Student: How does a nanobody grip a site where helices bearing both greasy and charged side chains meet a strand with polar backbone groups?

Tutor: That is the problem on Prp, a ribosomal processing cysteine protease from Eubacteriales. The structures and outcomes here are computed predictions about the interface, not measurements.

Student: The target is: MTKIRFTLKSGQPVSFLMEGHAGAGLSGNDIVCAALSSAAYMAANTITDVMGVRADAAVSDARFSLSLPDDTPREAIQVMEGLRLHFVQLEDQYPASIQLENTEV

The starting nanobody is: QVQLVESGGGLVQAGGSLRLSCAASGRTISNYAMGWFRQAPGKEREFVAAISAYRGTTYYADSVKGRFTISRDNAKNTVYLQMNSLKPEDTAVYYCAANALGIFTRDESSYDYWGQGTQVTVSS

The two are predicted to dock like this:
């Protein structure tokens, strides 16, 4: 079970936190975790490096988080929204493996 | 996979300068996010500087900002830390670290590969 929480400000995603059995292996029982991790890496690298946003990112074996600063460009927020929509679709396909929450602040 | 070897440490007087090098082998690190960390005796390891893979954007700890410069030379597969205006408080073992998936971060748990460290001692 991978748990994902997006924090929304005025309906816009400004952070995510991914926790749980997110093993990085290519074994058959880790395919969902690999899909989630791969998408999160692409979004974080696009935002922090390609776009140069000074976001707060942290990654470990069991945890992946990204928090956007208050002055984040609209385009970077859209990348985060694209990630959130992708995770919603993955949760619909794998409801026993993914638990996604959205929390407005 | 990737092996990181730091060099350039030593003993230096306060106000002096050192340049640390981190030579990578086994794989090209041009697409890695790279960082420097340090650990003083009796203290936890702390973030010093990081450089992103694509843009070369940099983070610095507040305690070193304006004095230290992180850089990379992808042709030499090497990352540097130029340390100027050194203080006794900078005395520590300095570690080079790499995030192979490119996550640009100050968080040490995000780094996959670590060097063995090089000692920097600043005397007053």
């Amino acid at each position: 079970m991978t748990k994902i929480r997006f924090t929304l400000k005025s309906g816009q995603p400004v952070s995510f936190l991914m926790e749980g059995h997110a093993g990085a292996g290519l074994s058959g029982n880790d395919i969902v975790c690999a899909a989630l991790s791969s998408a999160a890496y692409m979004a974080a690298n696009t935002i922090t490096d390609v776009m140069g946003v000074r976001a707060d990112a942290a990654v470990s074996d069991a945890r992946f988080s990204l928090s956007l600063p208050d002055d984040t460009p609209r385009e970077a927020i859209q990348v985060m929204e694209g990630l959130r929509l992708h995770f919603v679709q993955l949760e619909d396909q794998y409801p026993a493996s993914i638990q996604l929450e959205n929390t407005e602040v | 996979q990737v092996q990181l070897v730091e060099s350039g440490g030593g003993l230096v007087q306060a106000g002096g300068s050192l340049r640390l090098s981190c030579a990578a082998s086994g794989r090209t690190i041009s697409n890695y996010a790279m960082g420097w960390f340090r650990q003083a005796p009796g203290k936890e390891r702390e973030f010093v500087a990081a450089i992103s893979a694509y843009r070369g954007t940099t983070y610095y700890a507040d305690s070193v900002k304006g004095r230290f410069t992180i850089s990379r030379d992808n042709a030499k597969n090497t990352v540097y830390l130029q340390m100027n205006s050194l203080k006794p408080e900078d005395t520590a073992v300095y570690y080079c670290a790499a995030n192979a998936l490119g996550i640009f971060t100050r968080d040490e748990s995000s780094y996959d590969y670590w060097g063995q460290g090089t000692q920097v001692t600043v005397s007053s």

Tutor: Numbering runs sequentially along each chain, without an antibody scheme. Swapped residues are always the nanobody's. Each trial is compared with the baseline, the best design so far, and swaps carry forward only when I say so.

Student: We begin in CDR3 with L101E, I103A and S109Y. Leu101 and Ile103 rest against target Tyr41, and Ser109 grazes target Val59 and Ser60.

Tutor: Predicted affinity is lower, and no reliable pose emerges. Losing two greasy side chains beside that ring may be responsible, but the swaps cannot be separated.

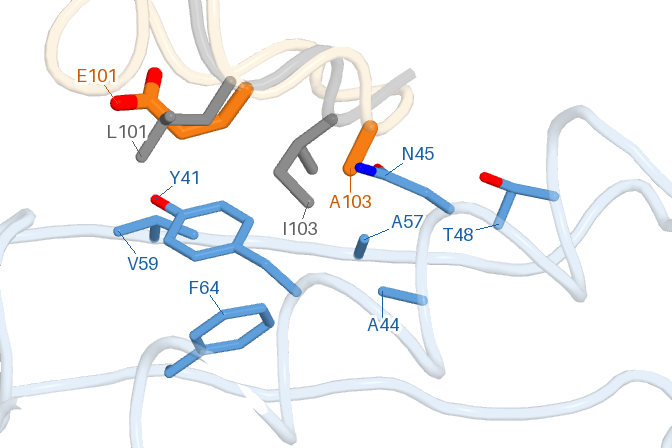
I103A and L101E near target Tyr41 and Val59, with old side chains gray, new ones orange and target residues blue. Each close-up shows one of several predicted models, with close polar atoms joined by dashes; a bond that most other predictions lack is treated as absent in the text.

Student: What about A53L in CDR2, where the alanine's backbone hydrogen-bonds to target Asp49?

Tutor: The modelled interaction gets weaker, and the docking becomes uncertain. Leucine may be too bulky here.

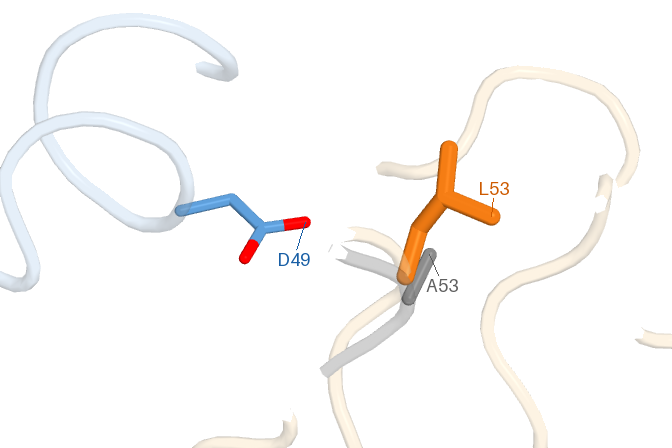
A53L beside target Asp49.

Student: And L101H? The leucine lies against target Tyr41, its backbone bonded to target Asn45.

Tutor: Predicted affinity is higher, so His101 joins the baseline. Both contacts persist, though nanobody Arg55 loses a bond to target Asp49's backbone. A flat ring may suit the tyrosine, but the contacts alone don't explain the gain.

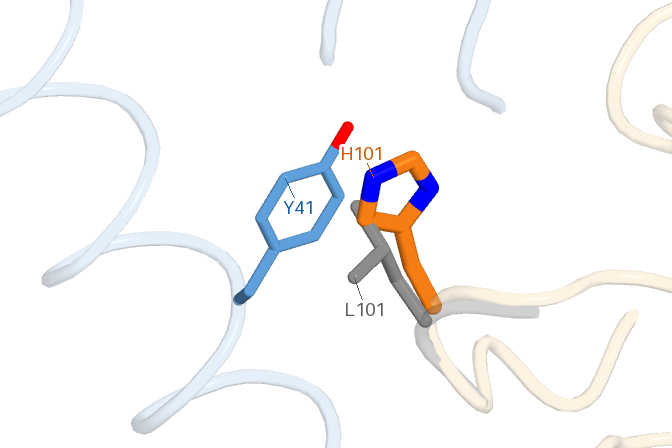
L101H beside target Tyr41.

Student: Tyr54 covers target Asp49 and Val50 and bonds to the aspartate through its backbone. What does Y54R do?

Tutor: It is predicted to destabilize the complex greatly, leaving no dependable pose. Despite the nearby negative charge, a flexible cation seems a poor substitute for a ring.

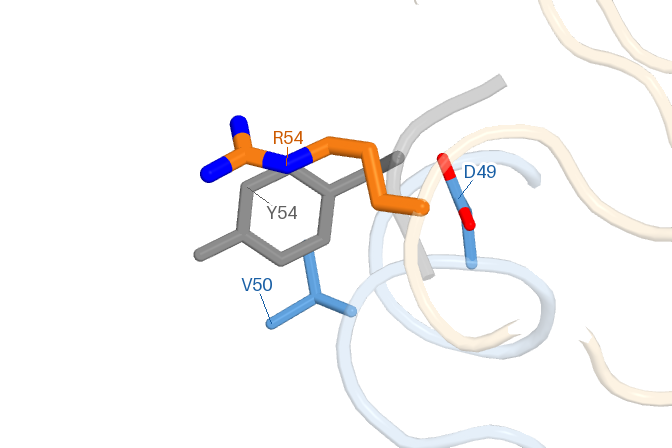
Y54R near target Asp49 and Val50.

Student: Does A100P matter, when Ala100 has no lasting hold on the target?

Tutor: The modelled interaction weakens. Proline makes no steady contact either, and nanobody Ser52 stops pressing against target Asp49. A stiffer loop might shift the fit indirectly.

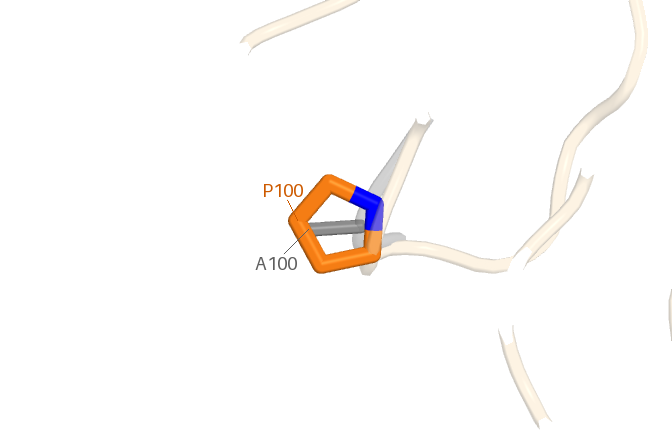
A100P, with no target residue close enough to draw.

Student: Now S52T, Y54L and R106K. Ser52 and Tyr54 both bond to and lean on target Asp49, while Arg106 forms a salt bridge with target Asp56.

Tutor: Predicted affinity drops. The hydrogen bonds survive, but packing on Asp49 and the salt bridge go, as do two CDR3 contacts with the strand. No single swap can be blamed.

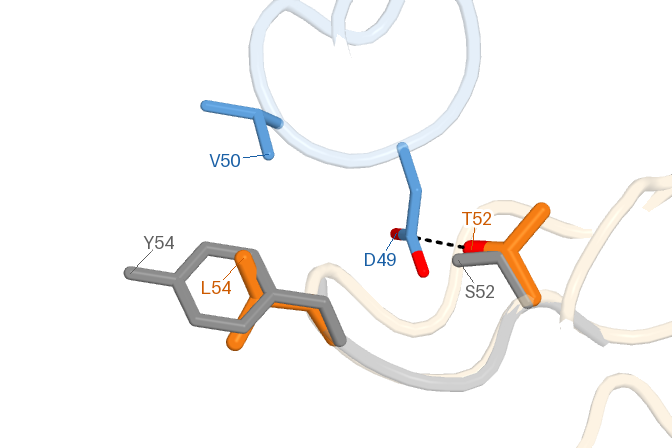
Y54L and S52T near target Asp49 and Val50.

Student: How about F104D, where the phenylalanine sits against target Thr48?

Tutor: The modelled interaction gets much weaker, with no trustworthy pose. Burying a carboxylate beside a helix that already carries target Asp49 is probably costly.

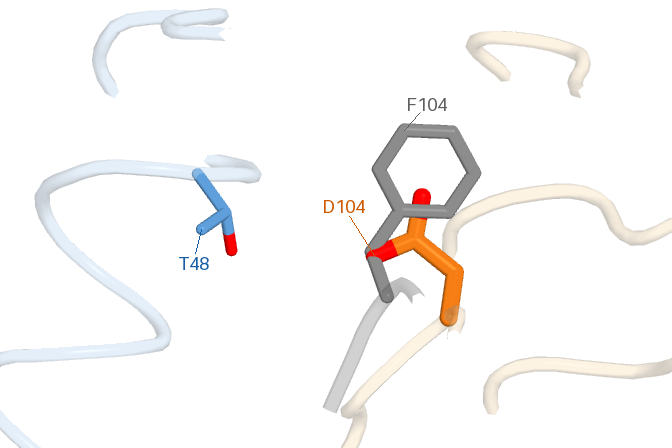
F104D beside target Thr48.

Student: Asp107 touches target Ala58. What happens with D107S?

Tutor: It is predicted to destabilize the complex. Serine still touches Ala58, and nanobody Ser109 gains a bond to target Val59, but nanobody Ile103 and Ser110 stop packing on that valine. The loop seems to settle less snugly.

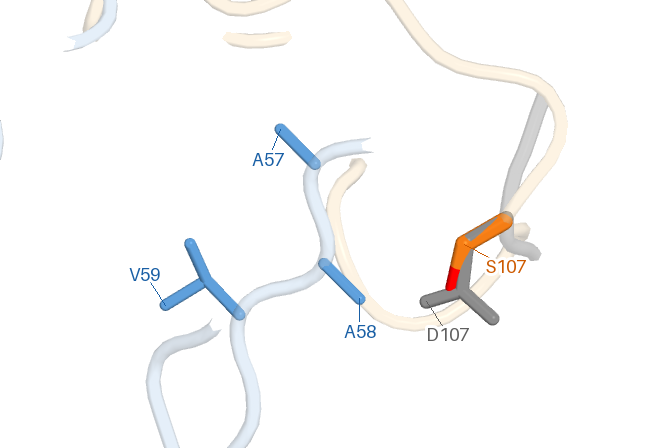
D107S near target Ala57, Ala58 and Val59.

Student: Consider Y59D, R106D and S110G. Tyr59 lies on target Arg54 and bonds to target Ala55's backbone, Arg106 pairs with target Asp56, and Ser110 bonds to target Val59's backbone.

Tutor: Predicted affinity is far lower, and the placement is unresolved. Three contacts are disturbed together, and the new Asp106 may repel the target's aspartate.

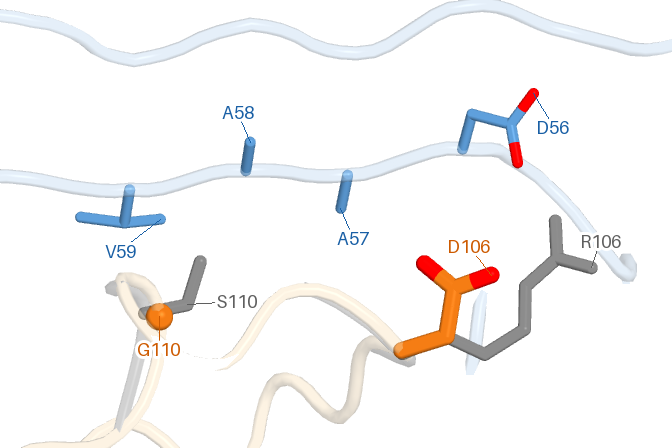
R106D and S110G, laid onto the earlier design's pose, near target Asp56 through Val59.

Student: And Y59F, T105S and S110R? The old side chains bond to the backbone of target Ala55, Ala57 and Val59, respectively.

Tutor: The modelled interaction weakens sharply, without a credible pose. Two of those hydroxyls disappear, which may loosen the hold on the target's backbone, though neither loss is isolated.

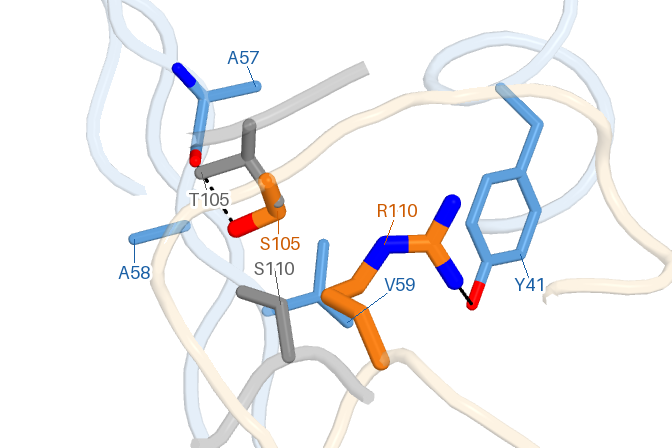
S110R and T105S near target Tyr41 and Ala57 through Val59.

Student: Ile103 nestles between target Tyr41 and Val59. What does its isomer do, in I103L?

Tutor: It is predicted to stabilize the complex and enters the baseline. Leucine keeps both contacts and adds target Ala57, while nanobody Arg55 now reaches target Gly52. Branching farther from the backbone probably fills the space between helix and strand better.

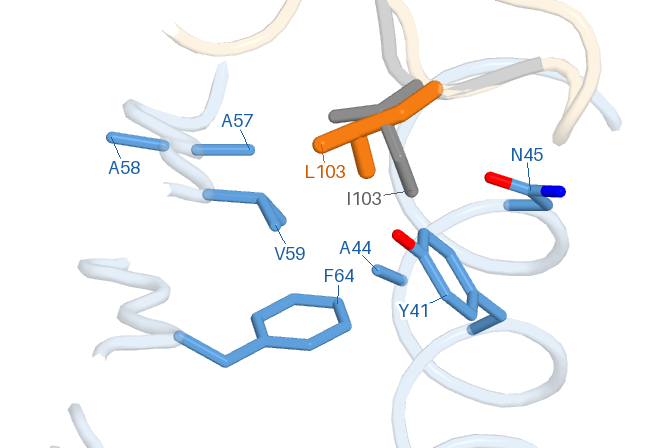
I103L among target Tyr41, Ala44, Ala57 and Val59.

Student: Take S52L, T105S and D107N. Ser52 bonds to target Asp49, Thr105 bonds to target Ala57's backbone, and Asp107 meets target Ala58.

Tutor: Predicted affinity falls steeply. Leu52 touches Asp49 but has no hydroxyl to offer, while Ser105 and Asn107 only skim the strand. The two lost hydrogen bonds plausibly contribute.

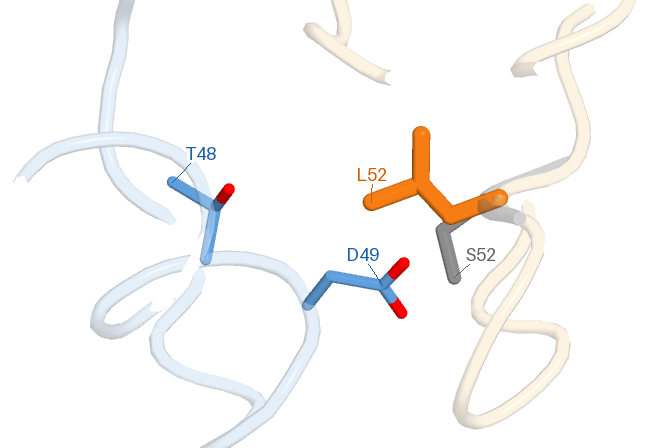
S52L near target Thr48 and Asp49.

Student: What about S52T alone, at that same contact with target Asp49?

Tutor: The modelled interaction is weaker. Threonine keeps the bond and the packing, but nanobody Arg55 leaves target Gly52 and nanobody Phe104 leaves target Thr48. The extra methyl may nudge its neighbors away.

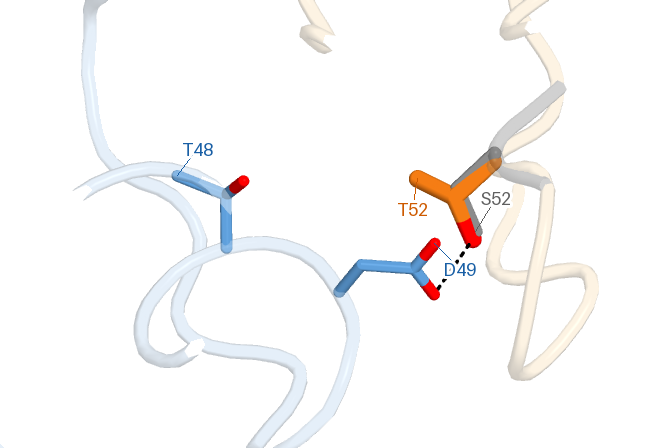
S52T near target Thr48 and Asp49.

Student: Then H101L, D107S and S110R, at residues contacting target Tyr41, Ala58 and Val59, respectively?

Tutor: The set is predicted to destabilize the complex severely, and no convincing pose remains. Leu101 and Ser107 each trail their alternatives in single swaps, and arginine may crowd the strand.

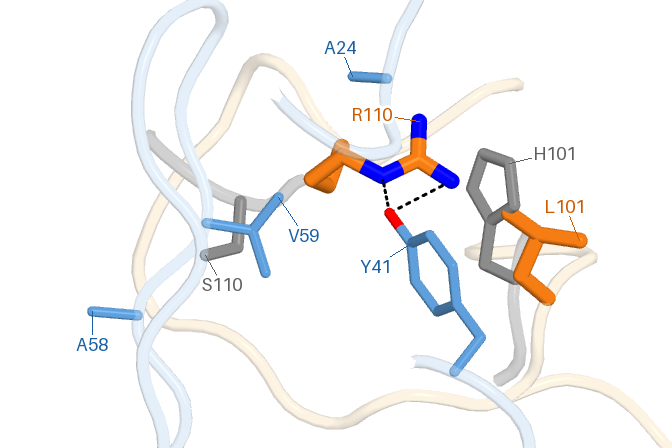
S110R and H101L near target Tyr41, Ala58 and Val59.

Student: In this baseline Tyr54 packs against target Val50, its backbone still bonded to target Asp49. How does Y54N fare?

Tutor: Predicted affinity is lower. Asparagine adds a hydrogen bond to Asp49 but abandons Val50, and nanobody Arg55 and Ser110 lose contacts too. The extra polar bond apparently cannot replace the ring's coverage.

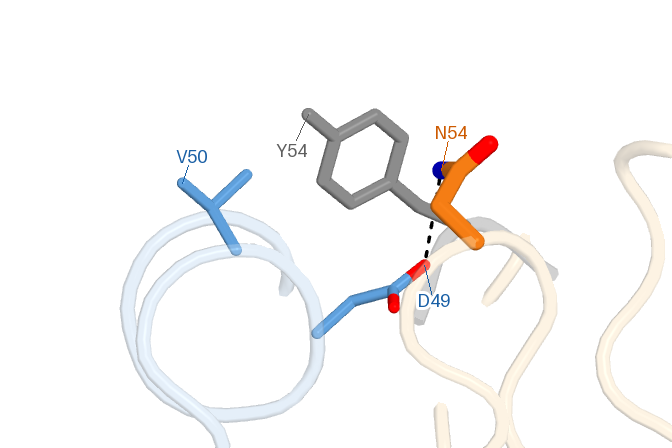
Y54N near target Asp49 and Val50.

Student: What does R106N do, given the arginine's salt bridge with target Asp56?

Tutor: Predicted affinity is essentially unchanged, and the baseline keeps arginine. Asparagine finds no regular partner, so the bridge seems to contribute little, perhaps because water competes for both charges.

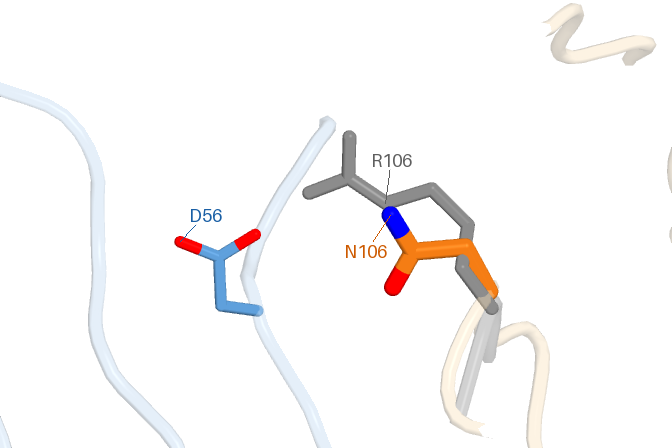
R106N near target Asp56.

Student: Now G56F, F104T and R106Y. Gly56 brushes target Asp49, Phe104 rests on target Thr48, and Arg106 pairs with target Asp56.

Tutor: The modelled interaction gets weaker. Phe56 still only brushes Asp49, Tyr106 lies against Asp56, and Thr104 loses touch. Nanobody Arg55 also releases target Met51 and Gly52. The lost contacts may outweigh anything the new rings add.

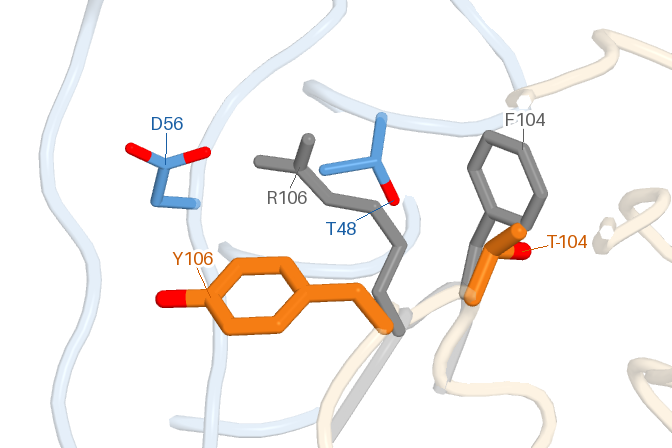
R106Y and F104T near target Thr48 and Asp56.

Student: What of A53P, F104L and D107Y? Ala53's backbone bonds to target Asp49, Phe104 meets target Thr48, and Asp107 meets target Ala58.

Tutor: Predicted affinity is higher, and all three join the baseline. Tyr107 bonds to target Asp56 and lies along Asp56, Ala57 and Ala58. Pro53 trades its backbone bond for packing on Asp49, Leu104 makes only slight contact, and nanobody Thr57 gains a bond to target Thr48's backbone. The tyrosine's broad coverage is an appealing explanation, but the credit cannot be divided.

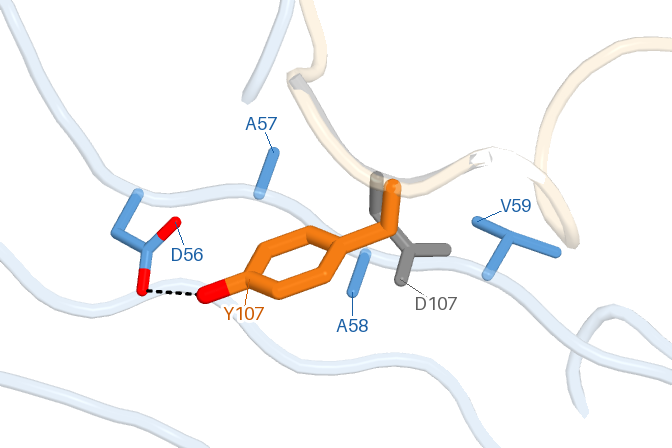
D107Y beside target Asp56 through Val59.

Student: And P53A, H101P and L103I? Pro53 sits on target Asp49, His101 on target Tyr41, and Leu103 on target Tyr41, Ala57 and Val59.

Tutor: The modelled interaction becomes far weaker. Ala53 regains its backbone bond and Pro101 keeps histidine's contacts, but Ile103 misses Ala57, and nanobody Thr57 and Ser110 each lose a hydrogen bond. That fits the earlier preference for leucine at 103, though the other swaps may contribute.

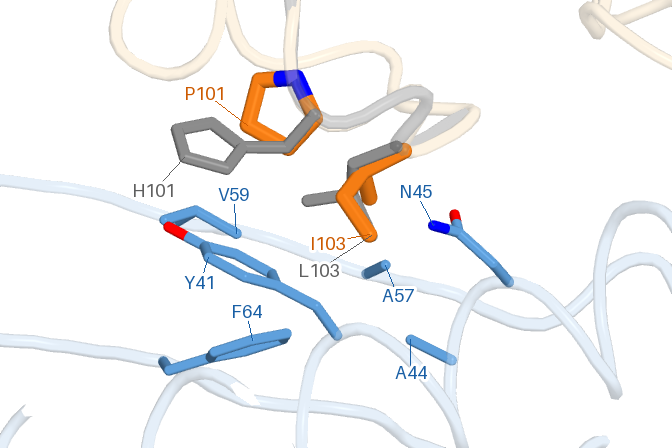
L103I and H101P near target Tyr41, Asn45 and Val59.

Student: Which design comes out best overall?

Tutor: The one carrying A53P, L101H, I103L, F104L and D107Y. Its predicted affinity is far higher than the start's, and its interface is confidently modelled.

Its sequence is: QVQLVESGGGLVQAGGSLRLSCAASGRTISNYAMGWFRQAPGKEREFVAAISPYRGTTYYADSVKGRFTISRDNAKNTVYLQMNSLKPEDTAVYYCAANAHGLLTRYESSYDYWGQGTQVTVSS

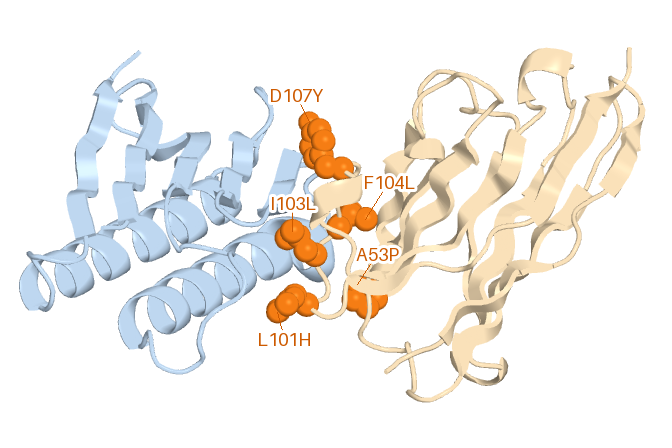
The whole final complex, with the target pale blue, the nanobody pale orange and side chains that differ from the start as orange spheres.

Student: So what does this target want from a binder?

Tutor: Around target Asp49 and Val50, the predictions favor a small hydroxyl at nanobody position 52 and an aromatic ring at 54. Around target Tyr41, they favor histidine at 101 and a leucine at 103 that reaches across to the strand. Nanobody Tyr59, Thr105 and Ser110 bond to the target's backbone and look worth keeping, although they change only in combinations. Tyrosine at 107 is favored in company with Pro53 and Leu104, while the salt bridge from 106 appears dispensable.

The predictions argue against extra bulk at 52, leucine at 53, arginine or asparagine at 54, proline at 100, a negative charge at 104 and serine at 107.